The nanobody described here covered a patch of loops and short stretches of strand on an aspartyl protease from Bacillota. The target sequence may represent a single domain of that enzyme.

Target: MKLELVNRLLEVEMTISYKGKTKIIDKLVIDTGAAHTLISSDIVEEIGIYFENGDPLVSAYGIGGEEYSFRKPVDFIKLGTHEIPEMKLDFGNLDDWGINGLIGLDILMNGKFIIDLEKLELVQNH

Starting nanobody: EVQLVESGGGVVQPGGSLRLSCVASRIDISDKIMAWYRQTPGNQRDWLATIFPNGGAPYADSVKGRFTVSRDNAKNTVYLQMNSLRPEDTALYYCRDLRSGYWGQGTLVTVSS

A model of the two together, with the target as the first chain:
Amino acid sequence: MKLELVNRLLEVEMTISYKGKTKIIDKLVIDTGAAHTLISSDIVEEIGIYFENGDPLVSAYGIGGEEYSFRKPVDFIKLGTHEIPEMKLDFGNLDDWGINGLIGLDILMNGKFIIDLEKLELVQNH
Amino acid sequence: EVQLVESGGGVVQPGGSLRLSCVASRIDISDKIMAWYRQTPGNQRDWLATIFPNGGAPYADSVKGRFTVSRDNAKNTVYLQMNSLRPEDTALYYCRDLRSGYWGQGTLVTVSS
């Protein structure tokens, strides 16, 4: 699938499905330095992804620890032709980041992706 | 305690340039996501640019092409290079560590003829 180089960031689109509802999320940045994928919670609220009692809180940020990421299992994600069922993803407030999320090693390694910087492509090596 | 200190603000004519600095202490910015904002009197703070540890930097449309954010991790400093300044760029400018939420005290930029 094509990567887009925007502001020195490698951007992709990814499909997420939660309880039978799907959304395509753009402005996701490939980040090999991130162990876990982090998605803007505001972007996915329309498909029912929001913090609920019992969801694990997985990081604290903001003054006084007022903002947290929460972790939820989703039905699947689809990145290019690769679909990962029952993925646990992190969701948090990214309003001032200028992007909609970070694609981390959890997805990249699961899909066995190759980042081709010459062709600007994300290639699956199954 | 963590401190972010902005400097480099001042008075400049339209079309001029300024370089702002944000020096951090008691926090290592080398792995931090840092951002610049500005605030005009009577208005809320506007996000301008974010800089990631790898140097990637998204910008607000209002400053794209005129402002450049950069970092020097050895000096624990983030910069905002402002070119082609306009009177509407007159504001108090802040830096922020997005993960921790710490704000600087701000540096005033005045663009006037």

All structures and binding effects below were predicted, and none was measured. Residues are numbered sequentially along each chain, without an antibody numbering scheme. Swaps always refer to the nanobody, and each mutant was built from and compared with the current lead, the best design up to that point.

## Mutant 1

With I33R in CDR1, P58A in CDR2 and R99F in CDR3, computed binding went up sharply. The starting design had no reliable placement on the protease. Now R33 lay against target W97, A58 against target G98 and F99 against target Y61. Arginine and phenylalanine both offer flat groups that suit aromatic neighbours, although the gain could not be assigned to any one swap. All three were carried forward.

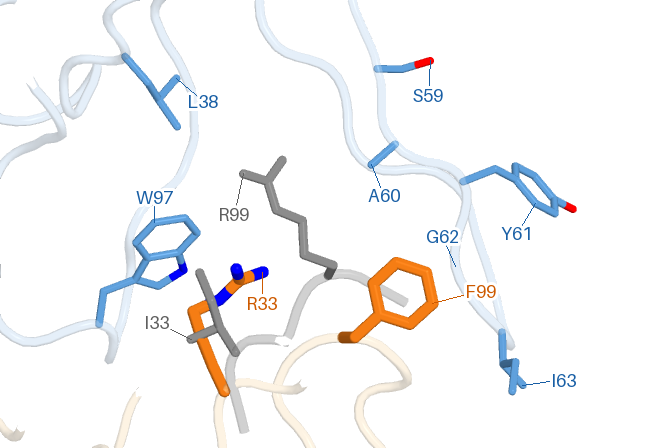
R99F and I33R near target Y61 and W97, with old side chains in gray, new ones in orange and target residues in blue. Each close-up shows one of several predicted models, with close polar atoms joined by dashes; a bond that most other predictions lack is treated as absent in the text.

## Mutant 2

The single CDR3 swap S100G scored far below the current lead in predicted binding. S100 had only grazed target I63, yet with glycine the model could no longer place the nanobody reliably. Losing so faint a contact did not explain the drop. Serine was retained.

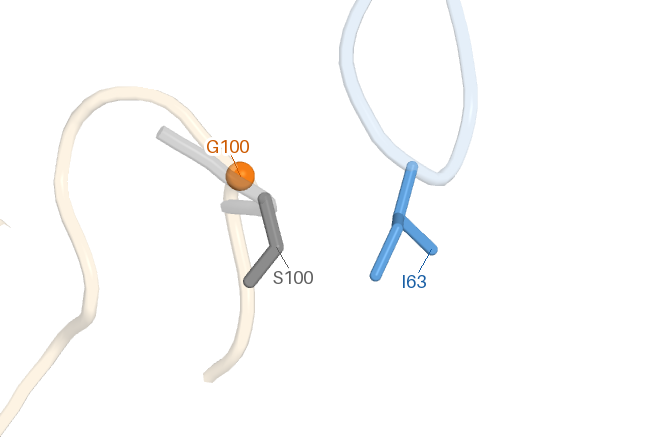
S100G beside target I63, overlaid on the earlier design's pose.

## Mutant 3

F99R, which restored the original CDR3 residue, left computed binding about level. The phenylalanine had rested against target Y61, whereas the arginine found no consistent partner. That ring contact therefore seemed dispensable at this stage. The current lead kept F99.

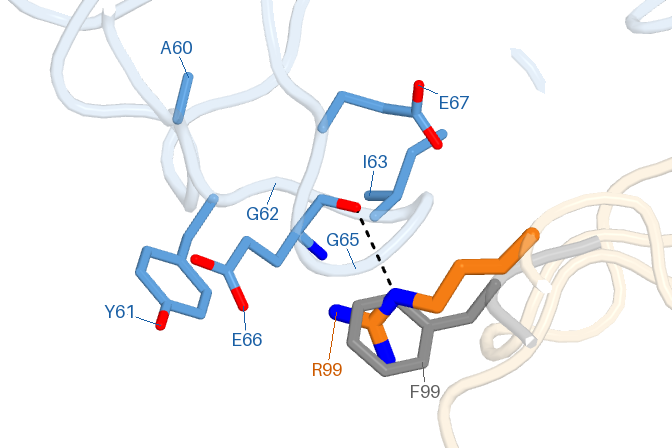
F99R with target Y61, I63, E66 and E67.

## Mutant 4

G55R in CDR2 made the nanobody much less likely to bind, by the model. Both glycine and arginine only brushed target N7 and R8, but the pose shifted. A bulky positive side chain near target R8 may have been unwelcome, or the loop may have needed glycine's backbone freedom. The swap was dropped.

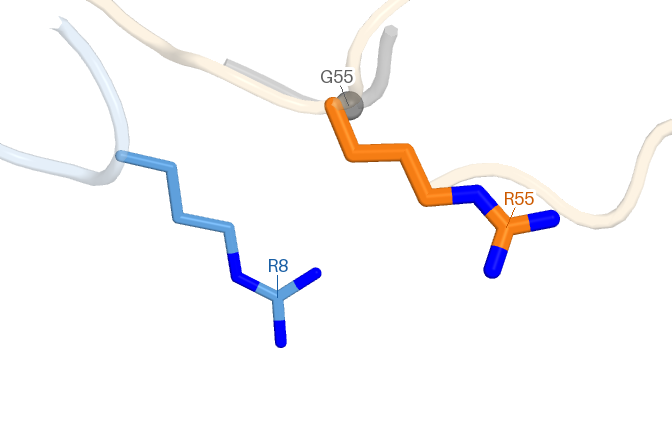
G55R next to target R8.

## Mutant 5

After A57Y, also in CDR2, computed binding went down steeply. A57 had formed a main-chain hydrogen bond with the backbone of target N7, and the mutant had no dependable pose. Tyrosine has the same backbone groups, so its large ring probably obstructed the close approach that this bond requires. Alanine stayed.

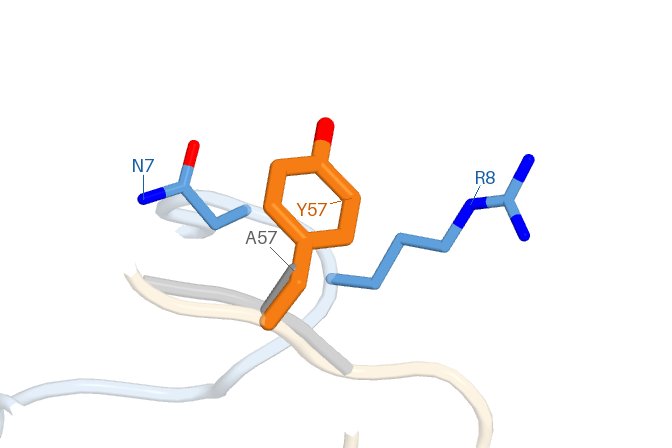
A57Y with target N7 and R8.

## Mutant 6

R33I in CDR1, combined with G56S and A58N in CDR2, scored far below the current lead in the prediction. R33 had leaned on target W97, G56 had skimmed target N7, R8 and L9, and A58 had sat against target G98. No clear binding mode remained. Removing the arginine or crowding either small residue could have been responsible, and none of the swaps was kept.

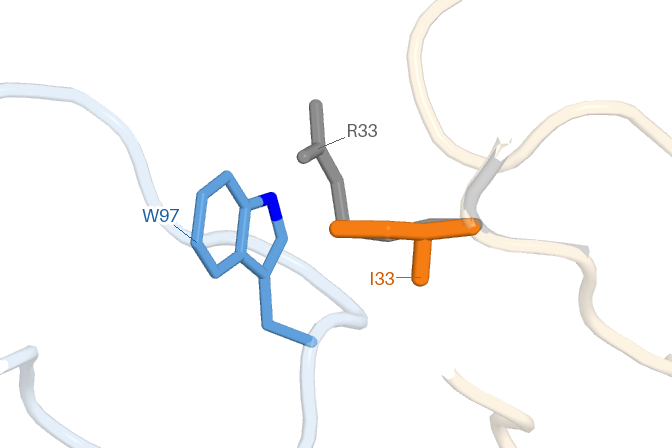
R33I beside target W97, overlaid on the earlier design's pose.

## Mutant 7

The CDR2 pair T50R and F52Y brought a large fall in computed binding. T50 had hydrogen-bonded to the backbone of target D96 and touched target W97, while F52 had nestled among target L9, W97 and I99. The mutant could not be positioned with confidence. Arginine may have been too long to replace threonine, or the tyrosine hydroxyl may have suited those nonpolar neighbours poorly. Both were discarded.

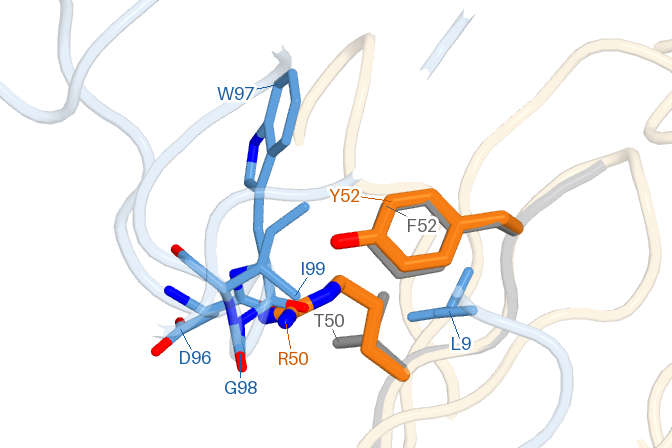
F52Y and T50R with target L9, D96, W97 and I99, overlaid on the earlier design's pose.

## Mutant 8

With P53S and Y59F in CDR2, the nanobody was more likely to bind, by the model. P53 had made no lasting contact, but S53 hydrogen-bonded to the backbone of target G64. F59 lay against target N7 just as the tyrosine had, and binder R33 gained a hydrogen bond to the backbone of target E66. Unlike proline, serine can donate hydrogen bonds, which plausibly suited this glycine-rich target loop, although the two swaps were not separated. This mutant became the current lead.

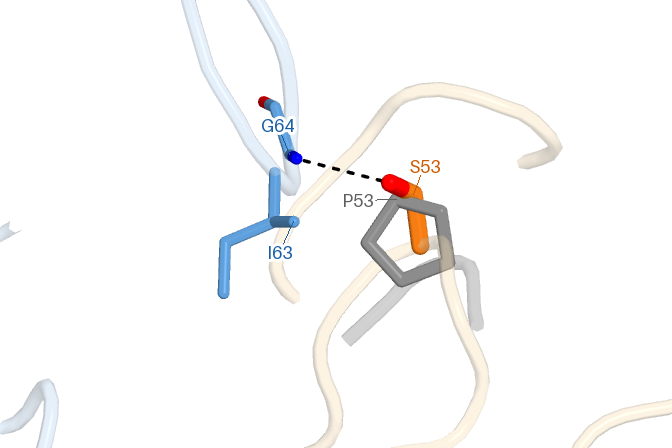
P53S alongside target I63 and G64.

## Mutant 9

S100G, tried again on the updated sequence, scored above the current lead in predicted binding. Neither residue at position 100 held a steady contact, and the changes appeared in CDR2. Binder F52 now reached target G64, while S53 traded its bond to target G64 for hydrogen bonds to the backbone of target I63, including one from its own main chain.

The effect was presumably indirect. Since the same swap had been strongly unfavorable in mutant 2, its value appeared to depend on the surrounding sequence. G100 was carried forward.

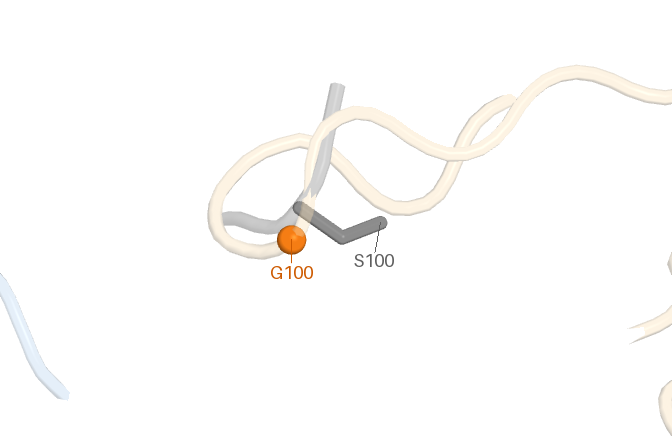
S100G, with no target residue close enough to be drawn.

## Mutant 10

Computed binding went down heavily with N54Y in CDR2 and F99P in CDR3. In the current lead, N54 touched target I63, and F99 now lay along target E66, E67 and Y68. The mutant lacked a credible pose. Tyrosine may have crowded the site, or proline may have distorted CDR3 while removing the aromatic ring. Neither swap was adopted.

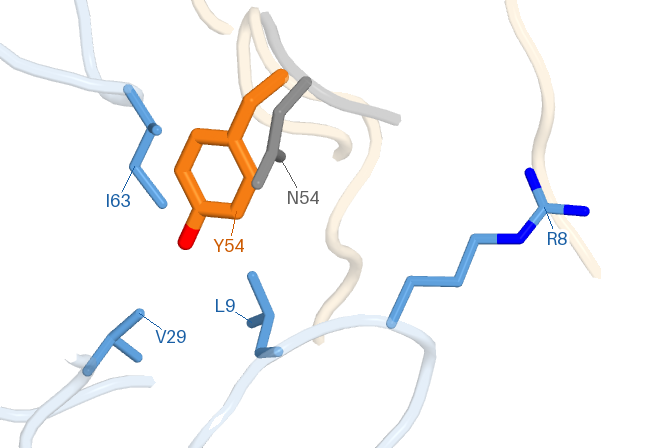
N54Y near target R8, L9 and I63, overlaid on the earlier design's pose.

## Mutant 11

R33H in CDR1, with A57I and F59L in CDR2, left the design far less likely to bind, by the model. R33 had hydrogen-bonded to the backbone of target G64 and E66, formed a salt bridge with target E67, and pressed against target G64 and W97. A57 and F59 had both engaged target N7. No trustworthy pose survived.

Histidine is shorter than arginine and usually uncharged, so it was unlikely to reproduce that network. The bulkier residue at 57 or the lost ring at 59 may also have contributed. The current lead was unchanged.

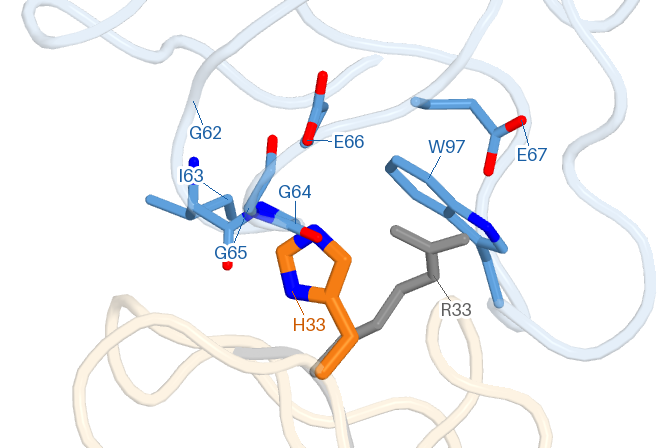
R33H with target G64, E66, E67 and W97, overlaid on the earlier design's pose.

## Mutant 12

F52Y and G56P in CDR2, plus L98I in CDR3, scored far below the current lead in the model. F52 had been surrounded by target L9, I63, G64, W97 and I99. G56 had lightly touched target N7 to L9, and L98 had rested on target D96. The mutant's placement was uncertain. An added hydroxyl, a stiffened loop or altered side-chain branching could each have disturbed the fit, and all three swaps were set aside.

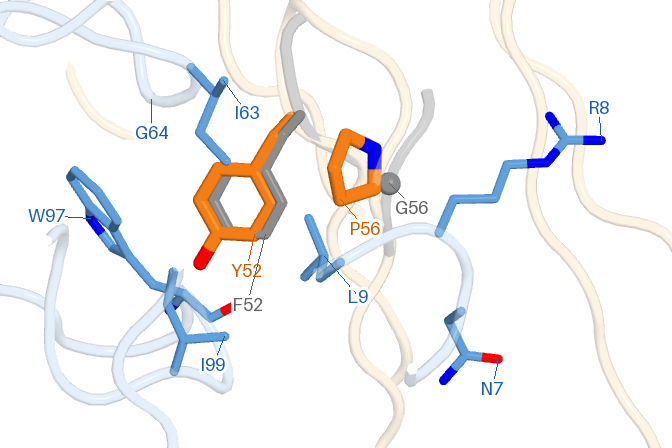
F52Y and G56P near target N7, L9, I63 and W97, overlaid on the earlier design's pose.

## Mutant 13

When R33I and S53P restored two starting residues in CDR1 and CDR2, computed binding went down markedly. R33 and S53 had both hydrogen-bonded to the target's I63 to E67 segment, and without them the model found no firm pose. Isoleucine cannot form a salt bridge, and proline has neither a backbone NH nor a hydroxyl, so the pair probably released this segment. R33 and S53 were retained.

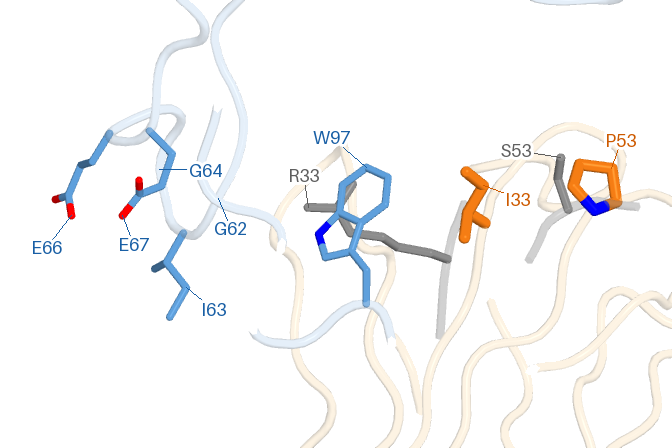
R33I and S53P with target I63, G64, E66, E67 and W97.

## Mutant 14

Three adjacent CDR2 swaps, F52V, S53W and N54V, made binding much less likely, by the model. All three original residues had contacted target I63, and the mutant had no well-defined position. Valine may have underfilled the space occupied by F52, while tryptophan would add considerable bulk where S53 met the target backbone. Individual effects were unresolved, and the swaps were dropped.

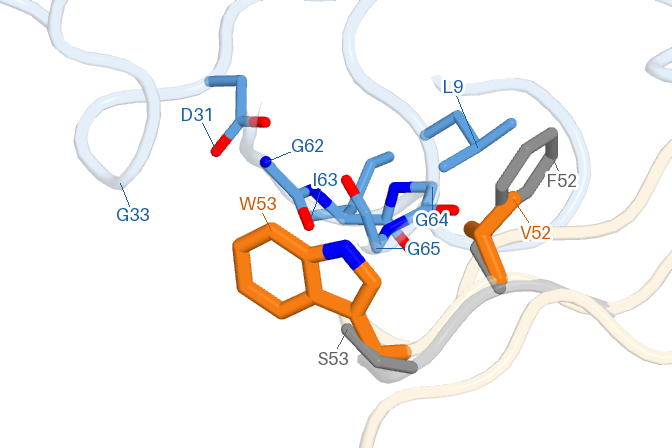
F52V and S53W near target L9, I63 and G64, overlaid on the earlier design's pose.

## Mutant 15

R33V in CDR1 with F99N in CDR3 scored far below the current lead for predicted binding. Neither new residue kept a stable contact, so the R33 network and the F99 contacts with target E66 to Y68 disappeared. Binder F52 also lost touch with target G64, and S53 lost its main-chain bond to target I63. The shorter side chains apparently loosened the hold on the whole segment. Neither was kept.

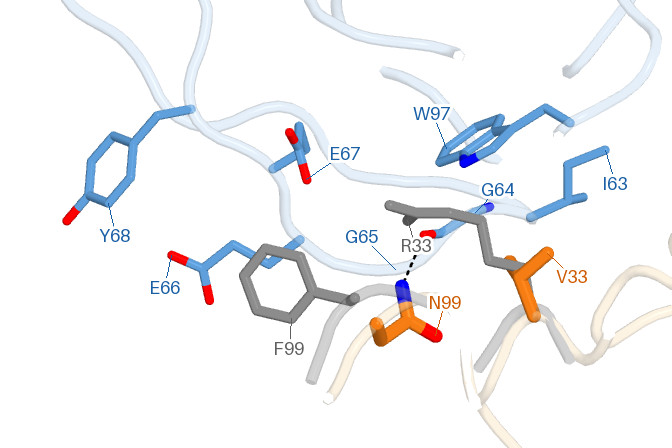
R33V and F99N with target G64, E66, E67, Y68 and W97.

## Mutant 16

F52Y paired with G55D in CDR2 sent computed binding far down. F52 had occupied its largely nonpolar site, G55 had only skimmed target R8, and the mutant had no reliable pose. Aspartate might have complemented target R8, but no benefit emerged. Together with G55R, this was consistent with a need for glycine, although F52Y could also have caused the loss. Both swaps were rejected.

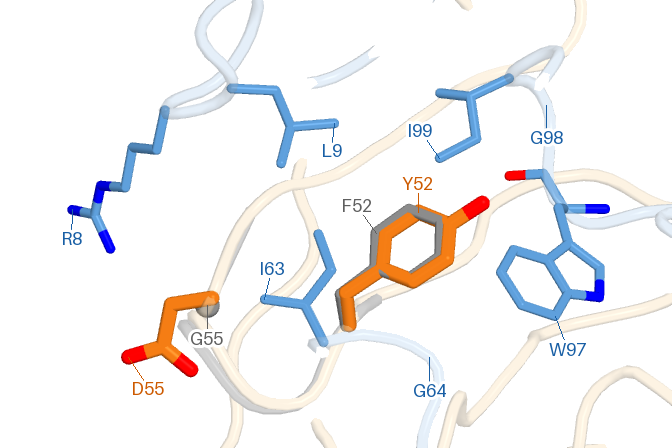
F52Y and G55D near target R8, L9, I63 and W97, overlaid on the earlier design's pose.

## Mutant 17

With D31E in CDR1 and F52H in CDR2, the nanobody was far less likely to bind, by the model. Binder D31 had made only glancing contact with target G65, whereas F52 had touched target L9, I63, G64, W97 and I99. The pose again became uncertain. The smaller, more polar histidine ring was the likelier cause, though it was not tested alone. The current lead stood.

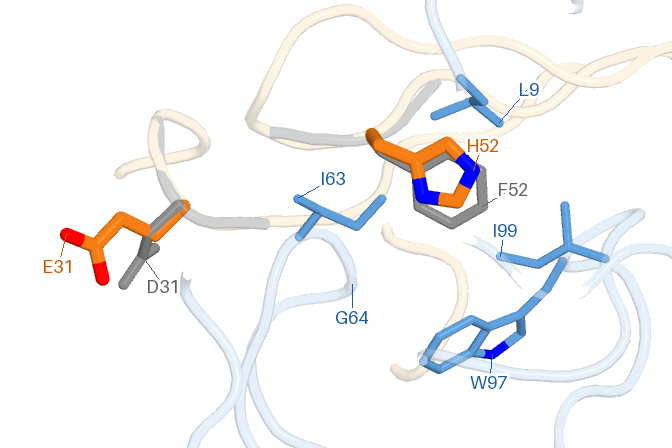
F52H and D31E with target L9, I63, W97 and I99, overlaid on the earlier design's pose.

## The final design

Mutant 9 was the best design overall, carrying I33R, P53S, P58A, Y59F, R99F and S100G. It scored far above the starting nanobody in predicted binding, and its interface was modelled with confidence.

Final nanobody: EVQLVESGGGVVQPGGSLRLSCVASRIDISDKRMAWYRQTPGNQRDWLATIFSNGGAAFADSVKGRFTVSRDNAKNTVYLQMNSLRPEDTALYYCRDLFGGYWGQGTLVTVSS

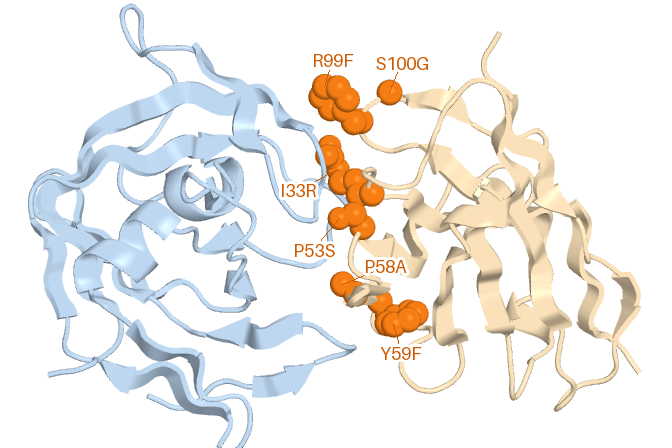
The final complex, with the target in pale blue, the binder in pale orange and side chains that differ from the start as orange spheres.

## What the target favored

The predictions favored a nanobody that paired hydrogen bonds to the target backbone with a nonpolar centre. Along target I63 to Y68, this meant a long, positive arginine at binder position 33 and a small hydrogen-bonding serine at 53. F99 covered target E66 to Y68, although arginine had done about as well there in an earlier lead. At the centre, F52 filled the space among target L9, I63, W97 and I99.

Around target D96 to G98, binder Y37, W47 and T50 supplied hydrogen bonds, with A58 and L98 adding close contact. At target N7, the predictions favored a small residue at binder position 57, with F59 alongside. Binder K64 remained near the like-charged target K27, a possible weakness that was never tested.

The clearest changes to avoid were arginine at binder position 55 and tyrosine at 57, each strongly unfavorable on its own. Every mutant that replaced R33, F52 or G56 also fared much worse in the model, though always with other swaps present. Glycine at 100 was favored only once S53 and F59 were in place, so it should be judged together with the rest of the sequence.